# Antibody Fv variants against an AlpA family phage regulatory protein

The starting design was an antibody Fv modelled against an AlpA family phage regulatory protein.

Target sequence: MSTTFISPTPEQRLQVLRNYGEQGDRLVRERERQRITSISRSTAWKLEQVGKFPQRKSIGLKSCGWLLSDLLCWINER

Starting design: VH: QVQLVQSGAEVKKPGASVKVSCKAFGYTSIGIPIHWVRQAPGQGLEWVGWIILGFGLTNYAQKFQGRVTMTRDTSISTAYMELSRLRSDDTAVYYCARGEPFIGGLAIWGQGTMVTVSS VL: DIQMTQSPSSVSASVGDRVTIACRASESVEDFLNWYQQRPGKAPQLLIYAASRLHSGVPSRFSGSGSGTDFTLTINSLQPEDFATYYCQQSADDAQTFGGGTKLEIK

All structures and binding effects described here came from computation, not experiment. Residues are numbered sequentially along each chain.

Heavy-chain CDR-H1 formed backbone hydrogen bonds with target Ile75, while CDR-H3 rested against the hydrophobic target residues Tyr20, Ile36, Leu68, Leu72 and Ile75. The light chain faced a more polar surface, including target Arg31, Gln34, Arg35, Ser40 and Thr43. Each mutant was built from the running best, initially this design, and compared with it.

## Heavy-chain Pro101→Ile + light-chain Phe32→Thr

Heavy-chain Pro101 lay against target Tyr20 and Ile75, and light-chain Phe32 against target Arg31 and Gln34. Replacing both was predicted to destabilize the complex greatly. No reliable pose emerged, but a looser CDR-H3 or the loss of aromatic packing could have been responsible.

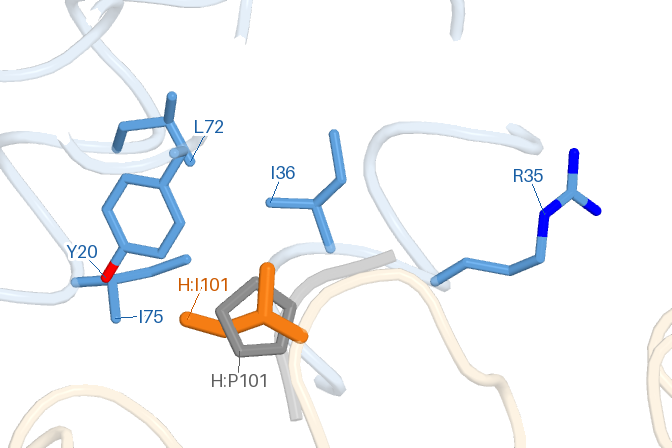
Heavy-chain Pro101→Ile near target Tyr20 and Ile75, with the old side chain gray, the new one orange and target residues blue. Dashes in these pictures mark polar contacts in a single prediction; the text goes by what most predictions agree on, which may be fewer bonds.

## Light-chain Ala92→Tyr + Asp94→Asn

The backbone of light-chain Ala92 hydrogen-bonded to target Gln34, and light-chain Asp94 bonded to target Ser40 and Thr43. The predicted effect was strongly negative, and the new contacts were uncertain. Tyrosine may have crowded the loop, or neutral asparagine may have been a weaker partner for the target hydroxyls.

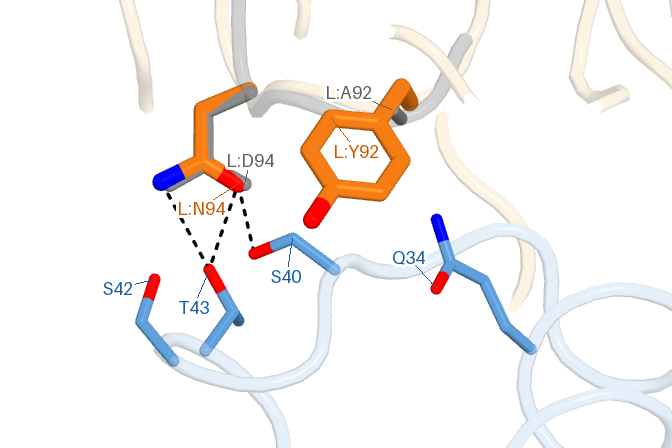
Light-chain Ala92→Tyr + Asp94→Asn with target Gln34, Ser40 and Thr43.

## Light-chain Phe32→Leu + Asp93→Asn

Light-chain Phe32 covered target Arg31 and Gln34, whereas light-chain Asp93 only grazed target Ser40. This mutant was a poorer predicted binder and could not be placed reliably. Leucine perhaps fitted those side chains less well than a flat ring, although the lost charge could also have mattered.

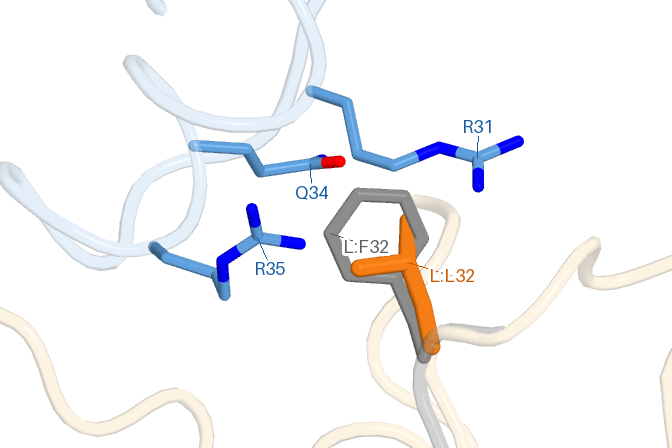
Light-chain Phe32→Leu beside target Arg31, Gln34 and Arg35.

## Light-chain Asp31→Gln + Ala92→Gln

Light-chain Asp31 formed salt bridges with target Arg31 and Arg35, and light-chain Ala92 bonded through its backbone to target Gln34. The two glutamines were predicted to be highly deleterious. The geometry was unresolved, but glutamine cannot form salt bridges, making the loss of charge a plausible cause.

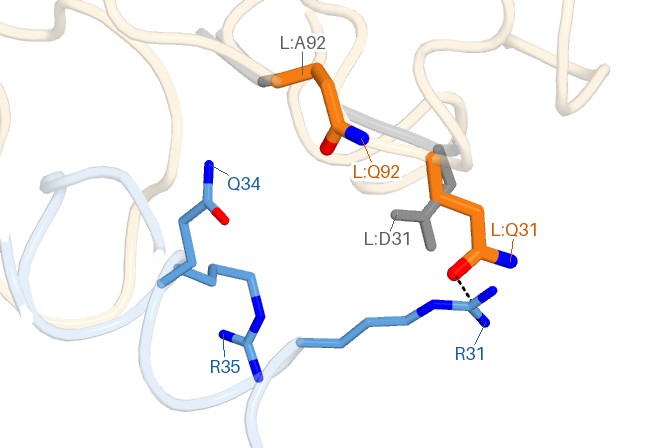
Light-chain Asp31→Gln + Ala92→Gln with target Arg31, Gln34 and Arg35.

## Heavy-chain Thr28→Ser + light-chain Asp31→Gln

Heavy-chain Thr28 made marginal contact with target Ile75, Asn76 and Glu77, while light-chain Asp31 paired with target Arg31 and Arg35. The mutations were predicted to weaken binding sharply and gave no dependable structure. A second large loss involving light-chain Asp31→Gln suggested that the acid mattered, though neither mutant isolated it.

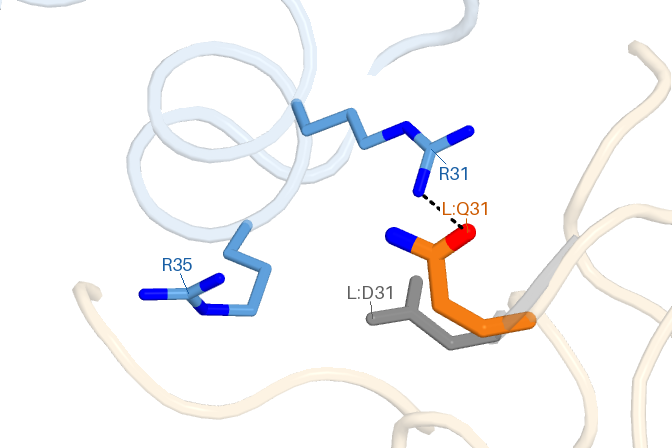
Light-chain Asp31→Gln next to target Arg31 and Arg35.

## Heavy-chain Pro101→Ala + Phe102→Leu

Heavy-chain Pro101 touched target Tyr20 and Ile75. Heavy-chain Phe102 sat among target Tyr20, Ile36, Leu68 and Leu72, its backbone bonded to that of target Arg35. The predicted effect was negative, leaving the starting design as the running best. Placement was uncertain, but the smaller side chains probably filled this hydrophobic patch less completely.

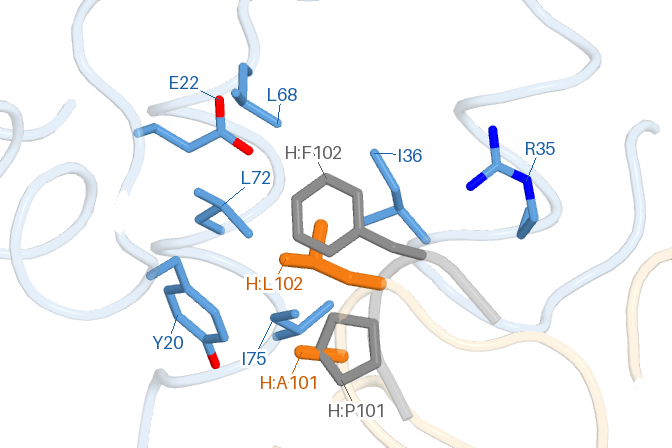
Heavy-chain Pro101→Ala + Phe102→Leu with target Tyr20, Ile36, Leu68, Leu72 and Ile75.

## Heavy-chain Ser29→Pro + Gly31→Asn

Heavy-chain Ser29 scarcely reached target Tyr20, Ile75 and Asn76, and heavy-chain Gly31 shared a backbone hydrogen bond with target Ile75. This pair was predicted to stabilize the complex greatly and became the running best.

The proline packed against target Ile75. The asparagine kept the backbone bond, added a hydrogen bond to the backbone of target Trp74, and leaned on both residues. Nearby, heavy-chain Tyr27 gained hydrogen bonds to target Tyr20 and Asn76 and packed against the former. Proline may have stiffened CDR-H1 in a suitable shape while asparagine supplied contacts unavailable to glycine, but their contributions were not separated.

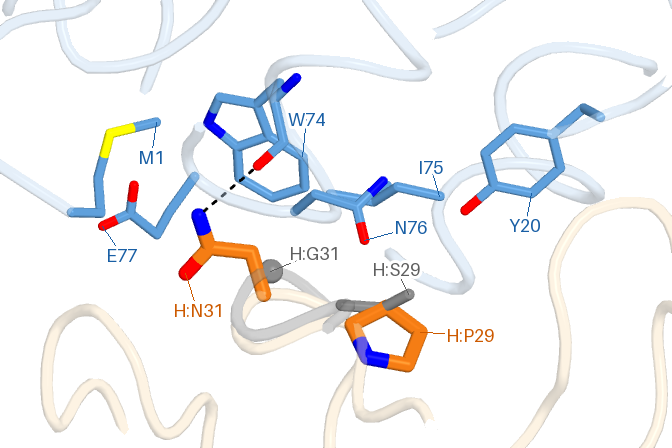
Heavy-chain Ser29→Pro + Gly31→Asn with target Tyr20, Trp74, Ile75 and Asn76.

## Heavy-chain Phe102→Ile + light-chain Phe32→Gln

Heavy-chain Phe102 contacted target Ile36, Leu68, Leu72 and the Arg35 backbone, and light-chain Phe32 lay on target Arg31 and Gln34. The result was a much poorer predicted binder with no trustworthy pose. Removing both rings likely cost packing on two parts of the interface at once.

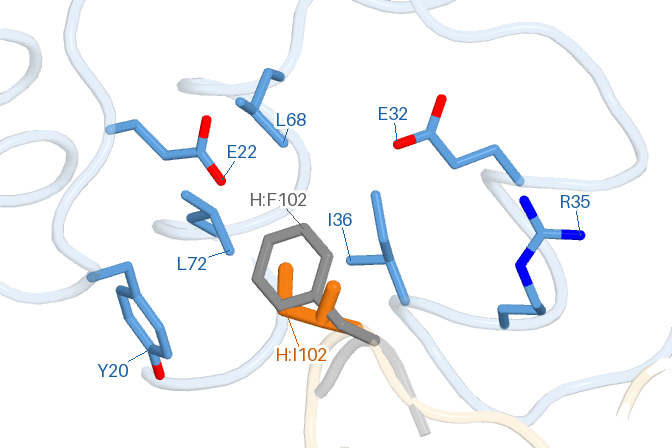
Heavy-chain Phe102→Ile among target Arg35, Ile36, Leu68 and Leu72.

## Heavy-chain Gly99→Ala + light-chain Asp93→Thr

Heavy-chain Gly99 brushed target Ser38, as light-chain Asp93 did target Ser40. The combination was predicted to be beneficial, and both mutations were carried forward. The new residues remained just as peripheral, so the contacts did not explain the gain.

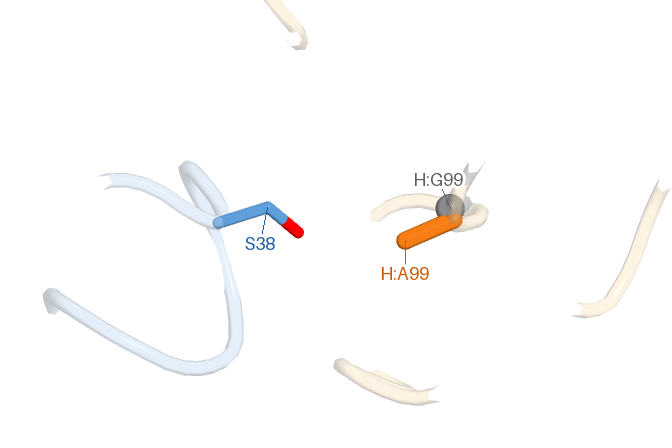
Heavy-chain Gly99→Ala near target Ser38.

## Heavy-chain Pro101→Val + light-chain Asp31→Glu

Heavy-chain Pro101 rested on target Tyr20 and Ile75, and light-chain Asp31 bridged target Arg31 and Arg35. The mutations were predicted to be roughly neutral and were not kept.

Valine preserved the packing, while glutamate paired only with target Arg31. The backbone bond of heavy-chain Phe102 moved from target Arg35 to Ile36. Heavy-chain Ile52 gained packing against target Ile39, as did light-chain Glu30 against target Arg31. Retaining a compact nonpolar residue and an acid probably kept the interface in balance.

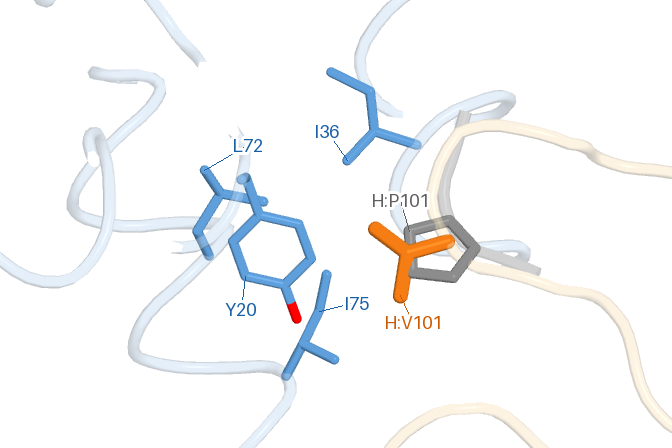
Heavy-chain Pro101→Val with target Tyr20, Ile36, Leu72 and Ile75.

## Heavy-chain Ile52→Phe + Pro101→Glu

Heavy-chain Ile52 lightly touched target Ile39, and heavy-chain Pro101 met target Tyr20 and Ile75. These mutations were predicted to weaken binding severely, and the complex could not be modelled with confidence. Burying a carboxylate against a hydrophobic surface was a likely cost, though the bulkier phenylalanine may have contributed.

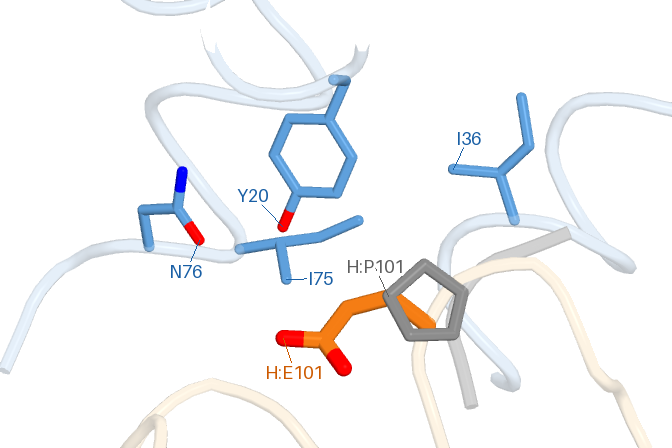
Heavy-chain Pro101→Glu beside target Tyr20, Ile36 and Ile75.

## Heavy-chain Phe55→Leu + Phe102→Tyr

Heavy-chain Phe55 contacted target Thr3, Lys52 and Trp74, while heavy-chain Phe102 engaged target Tyr20, Ile36, Leu68, Leu72 and the Arg35 backbone. The mutant was a better predicted binder and became the running best.

Leucine lay against target Thr3 and Leu47. Tyrosine kept its predecessor's contacts except target Leu68 and added a hydrogen bond to target Glu22, while light-chain Asp31 lost its salt bridge to target Arg31. The hydroxyl plausibly let the ring reach a polar partner at the edge of the patch, but either mutation could have driven the gain.

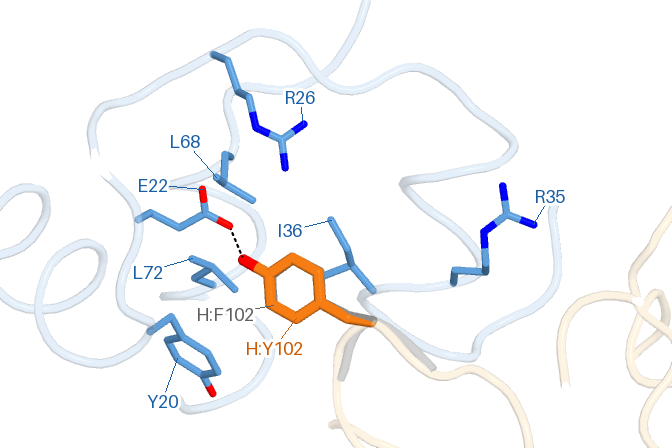
Heavy-chain Phe102→Tyr with target Tyr20, Glu22, Ile36 and Leu72.

## Heavy-chain Gly104→Ala + light-chain Phe32→Ile

Heavy-chain Gly104 skimmed target Arg35 and Ser38, and light-chain Phe32 covered target Arg31 and Gln34. Predicted binding was essentially unchanged, and the running best stood.

Alanine packed against target Arg35, and isoleucine retained the ring's partners, suggesting that aromaticity was dispensable there. Light-chain Asp31 switched from target Arg35 to Arg31, and light-chain Ala92 lost its bond to target Gln34. New hydrogen bonds may have compensated, joining the backbones of heavy-chain Ile103 and target Arg35, and light-chain Asp94 to target Ser42.

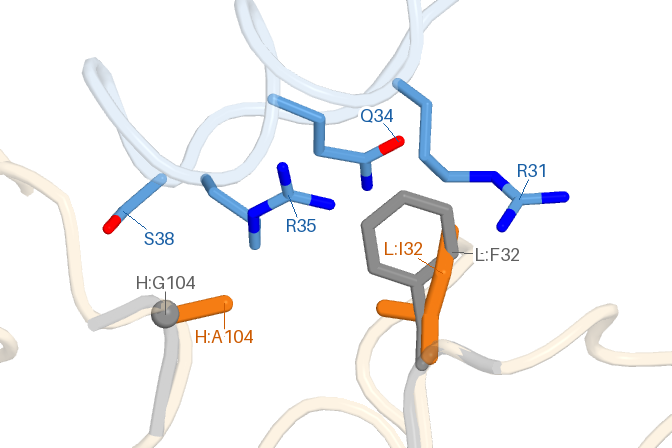
Heavy-chain Gly104→Ala + light-chain Phe32→Ile with target Arg31, Gln34, Arg35 and Ser38.

## Heavy-chain Tyr102→Val + Ile103→Leu

Heavy-chain Tyr102 sat against target Tyr20, Ile36 and Leu72 and bonded to target Glu22 and the Arg35 backbone. Heavy-chain Ile103 hardly contacted target Arg35. Together the mutations were predicted to be deleterious.

Valine lost target Glu22 and Leu72, and its backbone bond shifted to target Ile36, while leucine stayed peripheral. Heavy-chain Pro101 lost contact with target Tyr20, although heavy-chain Ile32 gained target Thr37 and Ser38. Valine was probably too short to span the patch.

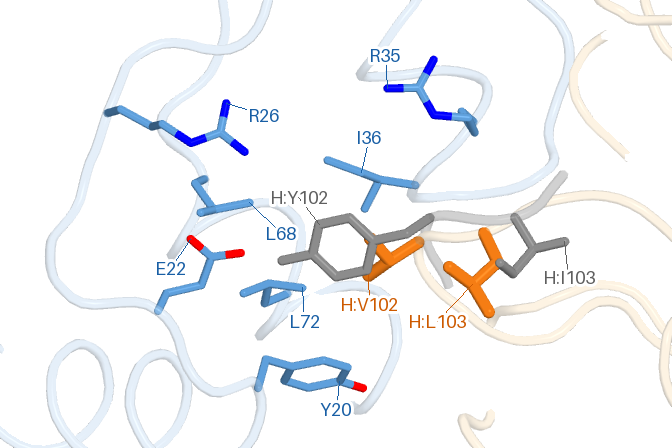
Heavy-chain Tyr102→Val + Ile103→Leu with target Tyr20, Glu22, Arg35, Ile36 and Leu72.

## Heavy-chain Tyr27→Phe + light-chain Glu30→His

Heavy-chain Tyr27 packed against and hydrogen-bonded to target Tyr20 and Asn76, and light-chain Glu30 formed salt bridges with target Arg31 and Arg41. The pair was predicted to destabilize the complex severely. No credible pose was available, but losing the hydroxyl, the negative charge or both offered a likely explanation.

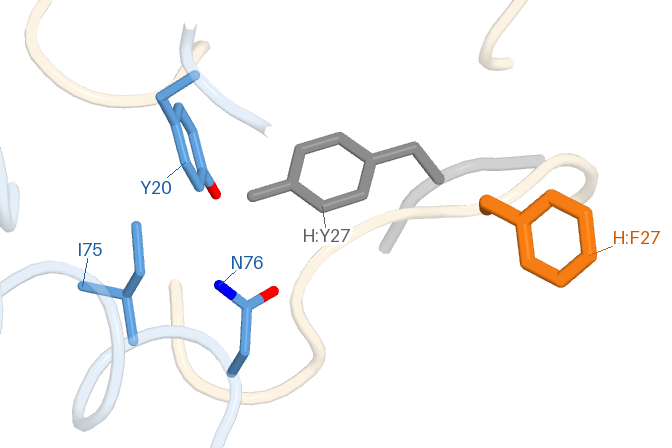
Heavy-chain Tyr27→Phe, overlaid on the earlier design's pose, with target Tyr20, Ile75 and Asn76.

## The final design and what the predictions favor

The overall best carried heavy-chain Ser29→Pro + Gly31→Asn + Phe55→Leu + Gly99→Ala + Phe102→Tyr and light-chain Asp93→Thr. It was a far better predicted binder than the start, with a confidently modelled interface.

Final design: VH: QVQLVQSGAEVKKPGASVKVSCKAFGYTPINIPIHWVRQAPGQGLEWVGWIILGLGLTNYAQKFQGRVTMTRDTSISTAYMELSRLRSDDTAVYYCARAEPYIGGLAIWGQGTMVTVSS VL: DIQMTQSPSSVSASVGDRVTIACRASESVEDFLNWYQQRPGKAPQLLIYAASRLHSGVPSRFSGSGSGTDFTLTINSLQPEDFATYYCQQSATDAQTFGGGTKLEIK

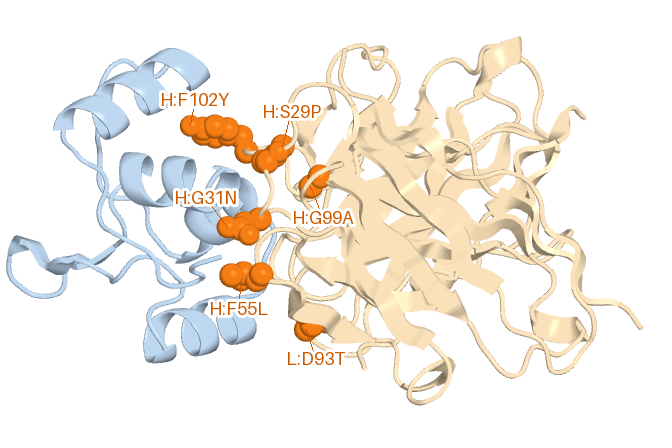
The final complex, with the target pale blue, the binder pale orange and side chains that differ from the start as orange spheres.

Because mutations came in pairs, preferences at single positions remain inferences. On the target's hydrophobic face, the predictions favor an aromatic residue at heavy-chain position 102, where tyrosine also reaches target Glu22, and compact, nonpolar proline or valine at heavy-chain 101. Around target Tyr20 and Trp74 to Glu77, they favor heavy-chain Tyr27, Pro29 and Asn31, which together combine packing with hydrogen bonds.

On the polar face, they favor acids at light-chain positions 30 and 31 opposite the target arginines, phenylalanine or isoleucine at light-chain 32, a small residue at light-chain 92, and aspartate at light-chain 94 beside the target hydroxyls. They argue against neutralizing these acids, making light-chain 32 polar, placing a negative charge at heavy-chain 101, or exchanging the ring at heavy-chain 102 for an aliphatic side chain.